Interviewer: The target is a DUF167 domain-containing protein from Elusimicrobiota, possibly just one domain of it: MGQYIKVKVHAGEKKNRFEQLAPDRFEIWVKAPAQEGRANQAVREVLAQALGVPPEQLSLVKGVTSPSKLFLKRG

The starting binder is a nanobody, numbered sequentially rather than by an antibody scheme: QVQLQESGGGLVQAGGSLRLSCAASGTDFSLANFGWYRQAPGKERELVAGITKEGDTLYADSVKSRFTISRDNAKNTVYLQMNSLKPEDTAVYYCAAYYSRKSRPFYWGQGTQVTVSS

Here is the predicted structure of the unmutated complex.
């Protein structure tokens, strides 16, 4: 059964970092700029690393152009 | 076959420092990304720090400014310098290797115990 994970994103930052606020809720800072969805790949990679799973287990379901994103973790 | 061996754990008093090492074999080290994870009793494993093959770092907020991840490609080794240790840092610490390419699993070391006494 999959798990939905809510992410608030801050793009264009000096360093990548994250904070886990709840089992299914993260705040993620990435160096990648926000424009044209470029941050989306970086966010997926940070989230995957934070969860200790391969990035292909994470699908961006909502928020392609929004800092408020929803990922589905398959598994 | 990727193999990872952690070392450098032990008992230390609060405020102290430790340096963990992760020796990697069975992979092209320069192409791998690495992370340090920890698991305390009764808790889920969590990422502490990560470093990409390009040298970009990522830190959990809980260790901000106290821990430093680094890599030495000549020695095929990843390090975690842990300063200002707190009892809350007590855990088994695991090295992990992973790749940006699809369909590659995470590879895990055996772990090294870090115990911080008050």
């Amino acid at each position: 059964m999959g798990q939905y994970i809510k992410v608030k994103v801050h793009a264009g930052e000096k360093k990548n970092r994250f904070e886990q606020l709840a089992p299914d809720r993260f705040e993620i800072w990435v160096k990648a700029p926000a424009q044209e969805g470029r941050a989306n790949q970086a966010v997926r990679e940070v989230l995957a690393q934070a969860l200790g799973v391969p990035p292909e287990q994470l699908s961006l379901v909502k928020g392609v152009t929004s800092p408020s994103k929803l990922f589905l973790k398959r598994g | 076959q990727v193999q990872l061996q952690e070392s450098g754990g032990g008992l230390v008093q609060a405020g102290g420092s430790l340096r963990l090492s992760c020796a990697a074999s069975g992979t092209d080290f320069s192409l791998a990304n690495f992370g340090w994870y920890r698991q305390a009793p009764g808790k889920e494993r969590e990422l502490v720090a990560g470093i990409t093959k390009e040298g970009d770092t990522l830190y959990a907020d809980s260790v901000k400014s106290r821990f430093t991840i680094s890599r030495d490609n000549a020695k095929n080794t990843v390090y975690l310098q842990m300063n200002s240790l707190k009892p809350e840092d007590t855990a088994v610490y695991y090295c992990a290797a992973y790749y940006s390419r699809k369909s590659r699993p995470f590879y895990w070391g055996q772990g090294t115990q870090v115990t911080v006494s008050s």

Where do they meet?

Designer: Around the target helix bearing V46, Q49 and A50, flanked by N16 to E19 on one side and G52 to E56 on the other. The nanobody's framework residue Y37 hydrogen-bonds to the backbone of target Q49, while its L47 rests against target F18, Q49 and A50. CDR2 and CDR3 reach the flanks. All structures and binding effects here are computed, not measured, and may be mistaken.

Interviewer: Each variant builds on the best design so far, the baseline, and substitutions are always in the binder. What does Y98->G do?

Designer: Y98, in CDR3, lies against target Q49 and hydrogen-bonds to it. Predicted affinity decreases sharply, and no reliable binding pose emerges. Glycine gives up both ring and hydroxyl and loosens the backbone, which probably leaves Q49 poorly covered.

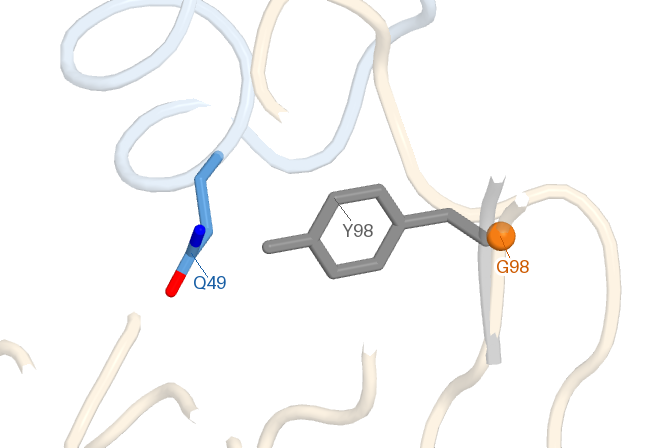
Y98->G on the baseline pose near target Q49, with the old side chain gray, the new one orange and target residues blue. In every panel, a dashed line is a polar contact in that particular model; the discussion ignores those that don't recur across predictions.

Interviewer: What about G50->R, I51->V and L58->N, all in CDR2?

Designer: G50 and I51 only graze target Q49, whereas L58 nestles among N16, R17, F18, V46 and Q49. The modelled interface deteriorates badly, with no dependable pose. Arginine may crowd the helix, and polar asparagine may suit that partly hydrophobic patch poorly, but their effects can't be separated.

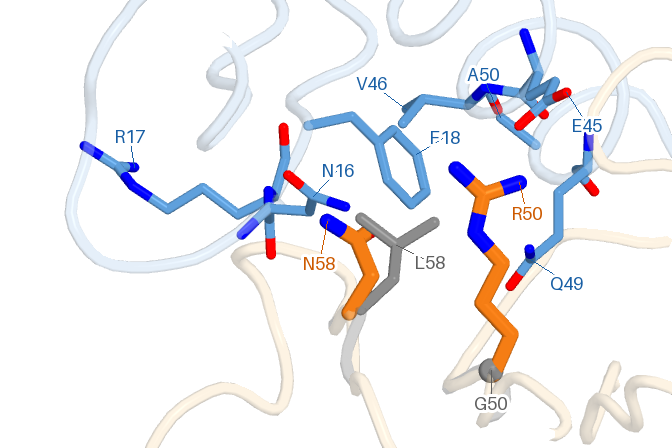
L58->N and G50->R on the baseline pose, near target F18, V46 and Q49.

Interviewer: And G50->L with Y98->L and S103->N?

Designer: G50 and Y98 both meet target Q49, and the backbone of S103, in CDR3, hydrogen-bonds to target E56. This set is predicted to be very harmful. The binder's placement is uncertain, but leucine could be too bulky at 50 and a poor stand-in for a flat ring at 98.

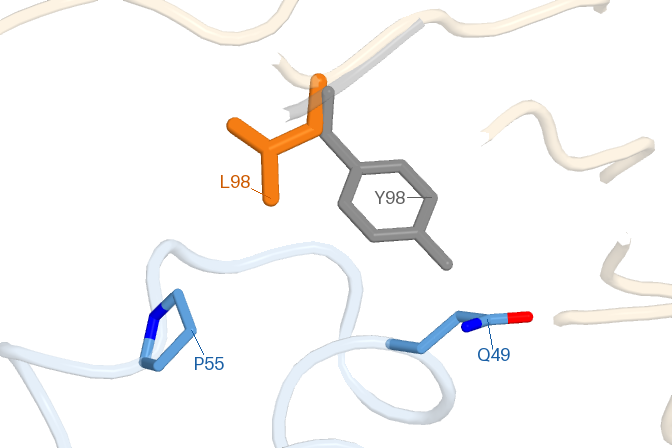
Y98->L on the baseline pose, beside target Q49 and P55.

Interviewer: How do L58->M, Y59->N and K102->I fare?

Designer: L58 occupies the patch by target F18 and V46, Y59 brushes F18, and K102 brushes E56. Predicted affinity decreases, and the pose is unreliable. Methionine is still hydrophobic, so leucine's branched shape may matter, though either other substitution could be responsible.

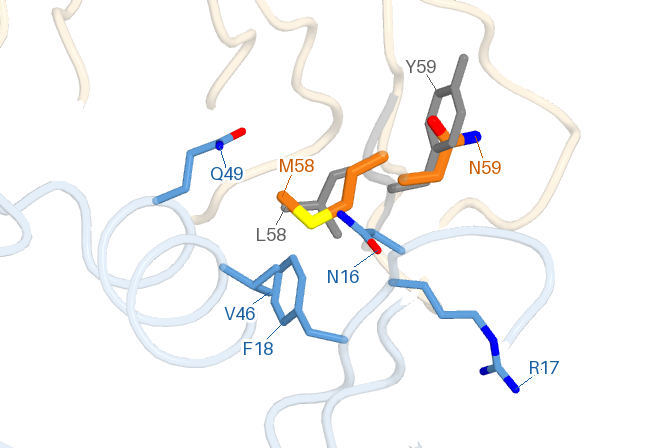
L58->M and Y59->N near target N16, R17, F18, V46 and Q49.

Interviewer: Take N33->T, K102->G and P105->E.

Designer: N33, in CDR1, has no lasting contact; in CDR3, K102 and P105 skim target E56 and P54, respectively. The modelled interface improves, and this becomes the baseline. T33 lightly meets Q49, while G102 and E105 make no consistent contact. Backbone hydrogen bonds form from binder F34 to target Q49 and from binder Y59 to target F18. Meanwhile, Y98 loses its contacts with Q49, and S103 its bond to E56. Adding glycine and removing proline may let CDR3 settle differently.

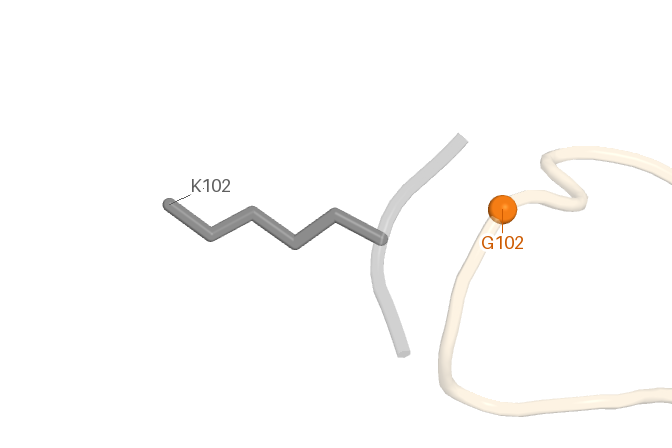
K102->G, with the old binder laid onto the new pose and no target residue close enough to draw.

Interviewer: What happens with F106->M alone?

Designer: F106, in CDR3, sits against target G52, V53 and P54. Predicted affinity increases substantially, so M106 is carried forward. It covers the same residues, while binder Y59, A60 and D61 lose contacts with target F18. The contacts don't explain the gain, though a flexible hydrophobic chain may follow this loop better than a rigid ring.

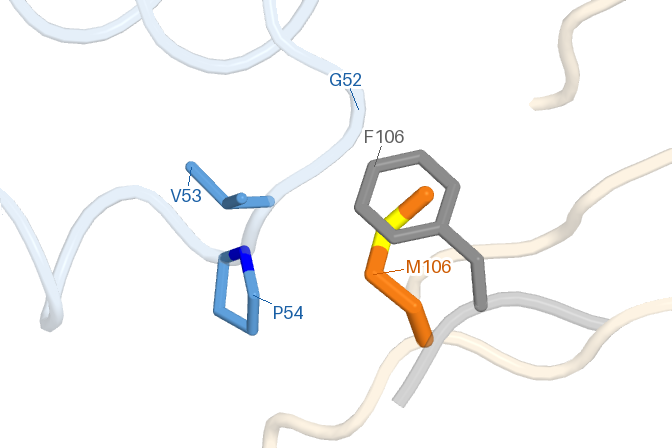
F106->M against target G52, V53 and P54.

Interviewer: And T57->P, S103->G and R104->K?

Designer: T57 and S103 have no stable contact in this baseline, and R104 leans on target E56. The combination is predicted to be helpful and is kept. P57 grazes target N16, G103 grazes P54 and E56, and K104 grazes P54 and Q57. Binder T33 now presses against Q49, while Y98 loses a hydrogen bond it had formed to E56. Such light new contacts suggest that loop shape is behind the gain.

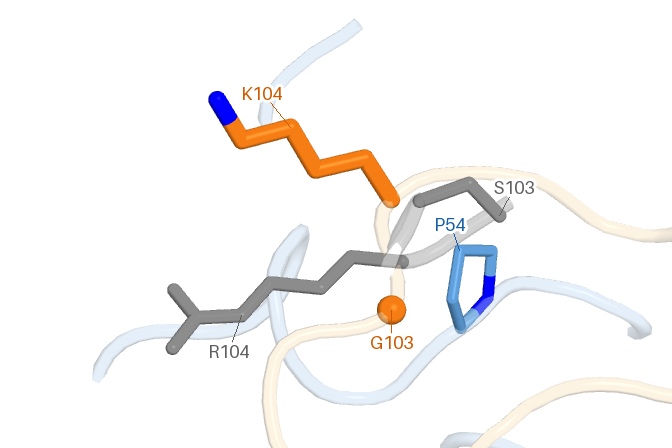
R104->K and S103->G near target P54, with the old binder laid onto the new pose.

Interviewer: What comes of G50->S, Y59->M and G102->S?

Designer: These have only glancing contacts, with target Q49, F18 and E56, respectively. The modelled interface deteriorates. S50 rests on Q49 and hydrogen-bonds to it, but binder L47 loses its packing there; M59 and S102 stay marginal. Even a small side chain at 50 may disturb the fit, so an added hydrogen bond needn't be a net gain.

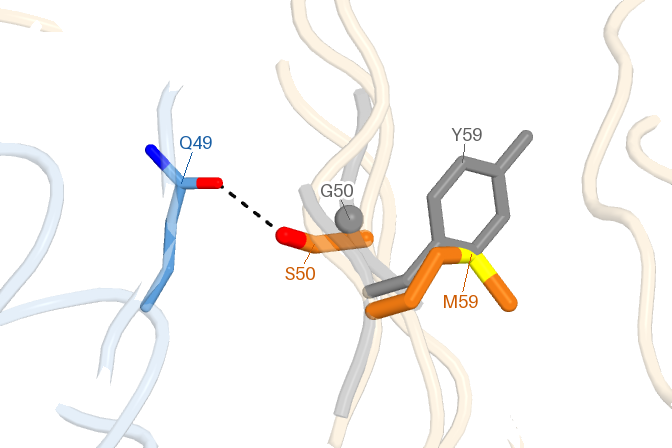
G50->S and Y59->M, with target Q49 drawn.

Interviewer: Consider D56->Y, Y98->W and M106->W.

Designer: D56, in CDR2, forms a salt bridge with target K31. Y98 now hydrogen-bonds to E45 and lies across Q49, P54 and P55, and M106 covers G52 to P54. A large decrease in predicted affinity follows, without a trustworthy pose. The charge pair is removed, and two tryptophans may be too much bulk around P54.

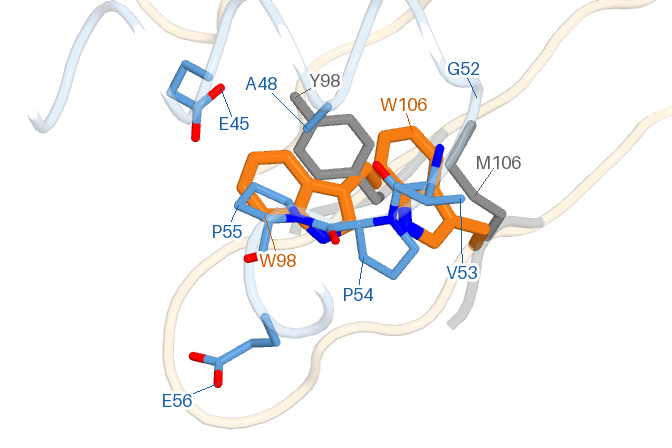
Y98->W and M106->W on the baseline pose, near target E45 and G52 through E56.

Interviewer: What about A32->L and F34->M in CDR1, with K53->S and E54->G in CDR2?

Designer: None of the four is in regular contact with the target. Predicted affinity increases, making this the baseline. Their replacements aren't in regular contact either, but binder D56 gains a hydrogen bond to target N16. The effect is presumably indirect, perhaps through loop positioning, and no single substitution can take the credit.

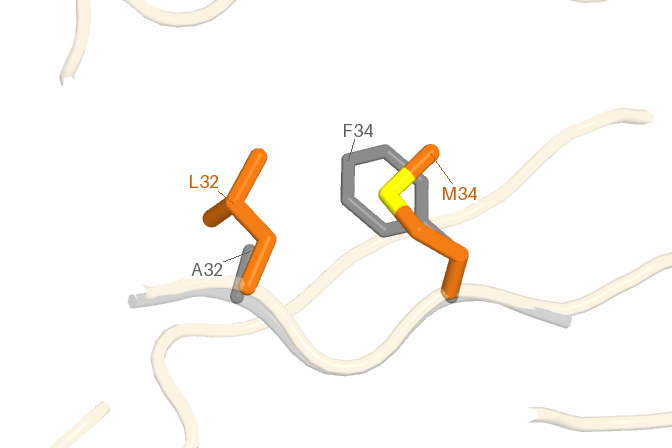
F34->M and A32->L, with no target residue close enough to draw.

Interviewer: And T33->S, G103->E and E105->S?

Designer: T33 presses on target Q49, G103 skims P54 and E56, and E105 skims P54. Together they are predicted to be harmful. S33 trades that packing for a hydrogen bond to E45, while E103 and S105 remain peripheral. The backbone of binder G102 bonds to E56, but D56 loses its bond to N16. Losing threonine's methyl group may cost packing, and E103 puts negative charge near target E56.

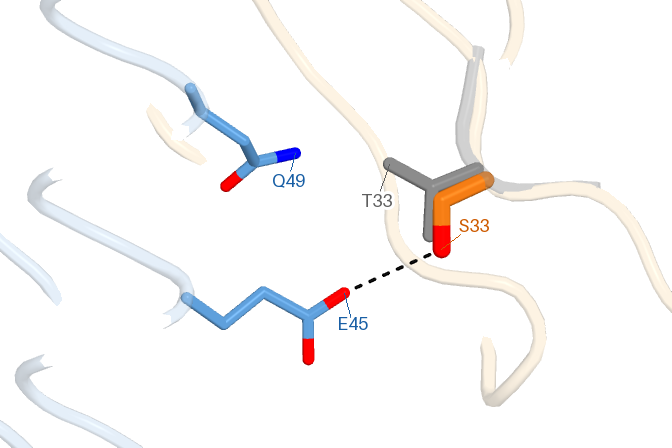
T33->S beside target E45 and Q49.

Interviewer: How about L58->P, Y59->G and Y98->I?

Designer: L58 fills its patch by target F18, Y59 brushes F18, and Y98 spans Q49, P54 and P55. The modelled interface deteriorates severely, leaving no credible pose. Proline followed by glycine probably destabilizes the binder's strand, and isoleucine lacks tyrosine's broad face.

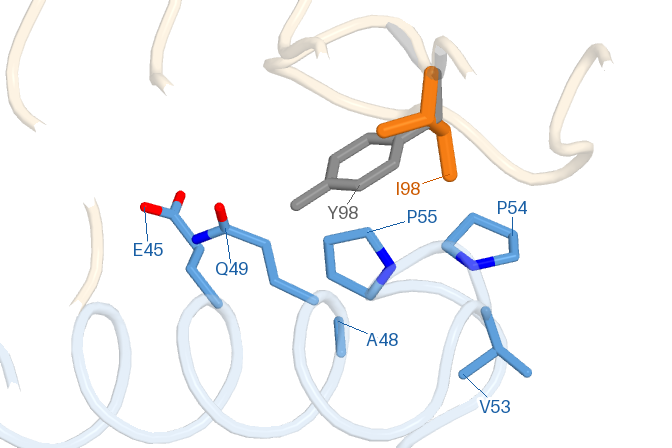
Y98->I on the baseline pose, near target Q49, P54 and P55.

Interviewer: What do G50->E, D56->Q, Y59->K and Y98->W do?

Designer: G50 and Y59 lightly meet target Q49 and F18, D56 engages N16 and K31, and Y98 covers Q49, P54 and P55. Predicted affinity decreases steeply, and the binder adopts another pose. E50 forms a salt bridge with target R74 and a hydrogen bond with S59. The backbone of Q56 bonds to R74, W98 lies against Q41 and R44, and K59 has no persistent partner. These contacts likely reflect a poor fit at the original site.

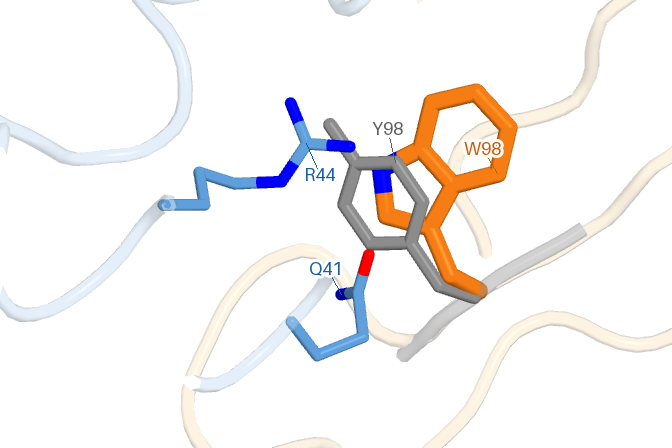
Y98->W near target Q41 and R44, with the old binder laid onto the new pose.

Interviewer: And G50->V, T52->S and K104->Q?

Designer: All three have faint contacts: G50 and T52 with target Q49, and K104 with P54, E56 and Q57. The variant is predicted to be strongly harmful. The binder relocates, with V50 grazing target S59 and R74, S52 grazing R74, and Q104 grazing R38 and Q41. I suspect branched valine leaves too little room for Q49, though it isn't tried alone.

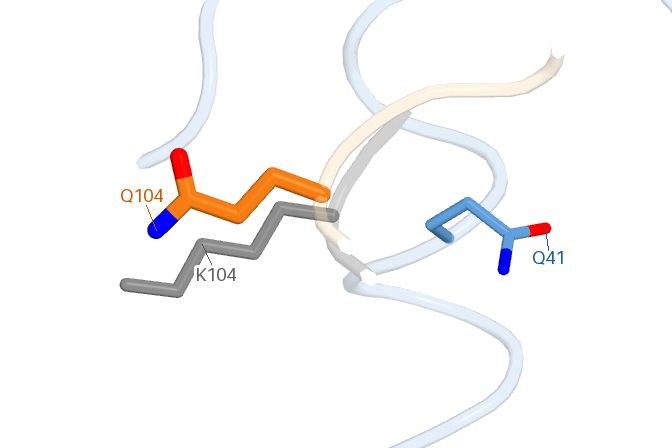
K104->Q near target Q41, with the old binder laid onto the new pose.

Interviewer: What of P57->L, L58->S, Y59->A and Y98->M?

Designer: P57 has no consistent contact here, and Y59 just reaches target F18. L58 sits by F18 and V46, and Y98 by Q49, P54 and P55. The modelled interface deteriorates greatly, and no pose is convincing. Serine is small and polar, and methionine has no ring, so packing probably suffers on both sides of the helix.

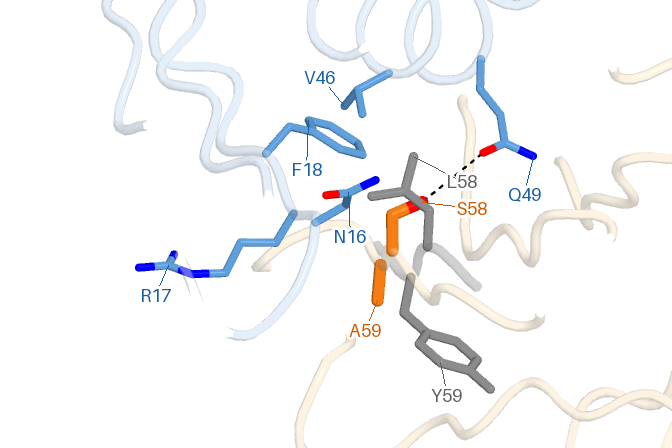
L58->S and Y59->A near target N16, R17, F18, V46 and Q49.

Interviewer: And S100->D?

Designer: S100, in CDR3, only brushes target E45. The substitution is predicted to be harmless, with no clear gain, so the baseline stands. D100 makes no lasting contact, and its charge can presumably face the solvent.

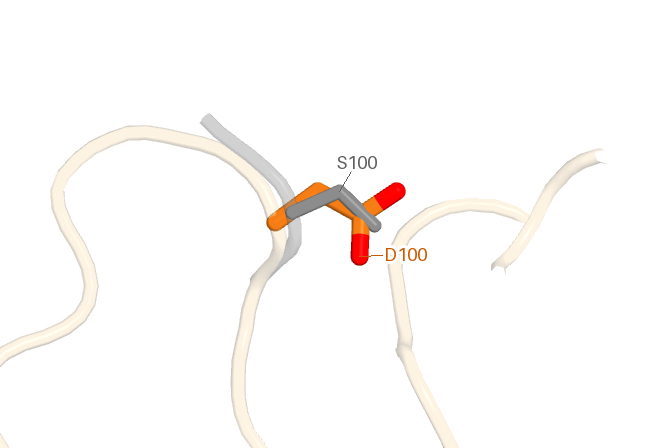
S100->D, with no target residue close enough to draw.

Interviewer: Which design comes out best overall?

Designer: The one combining A32->L, N33->T, F34->M, K53->S, E54->G, T57->P, K102->G, S103->G, R104->K, P105->E and F106->M. Its predicted affinity is far above that of the start, and its interface is modelled with confidence: QVQLQESGGGLVQAGGSLRLSCAASGTDFSLLTMGWYRQAPGKERELVAGITSGGDPLYADSVKSRFTISRDNAKNTVYLQMNSLKPEDTAVYYCAAYYSRGGKEMYWGQGTQVTVSS

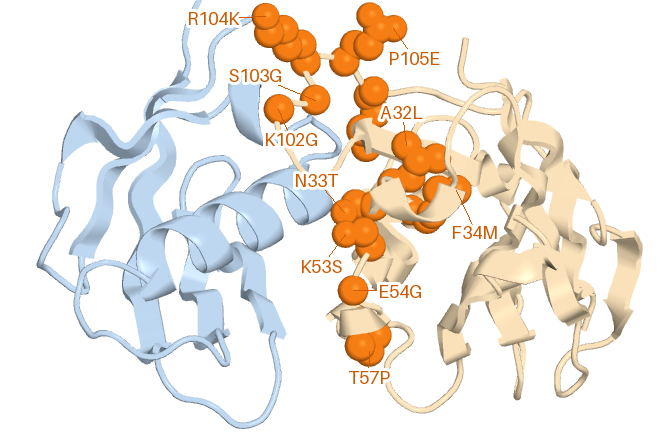
The final complex, with the target pale blue, the binder pale orange and side chains that differ from the start as orange spheres.

Interviewer: So what does this target want from a binder?

Designer: The predictions favor close packing around target Q49, supplied by binder T33, L47, L58 and Y98, with Y37 bonding to its backbone. They favor leucine at 58 for the F18 and V46 patch, tyrosine at 98 to reach P54 and P55, and flexible methionine at 106 over G52 to P54. At the rim, binder D56 pairs with target K31 and N16, and D61 with R17. Like charges remain close, binder D61 to target E19 and K64 to R17, but neither position is varied.

The predictions disfavor any side chain tried at 50, replacing L58, Y59 or Y98, and losing the charge at 56. Of those, only Y98 is tested alone, so the rest are less certain. The modelled gains come from methionine at 106 and from loop substitutions that leave those positions intact.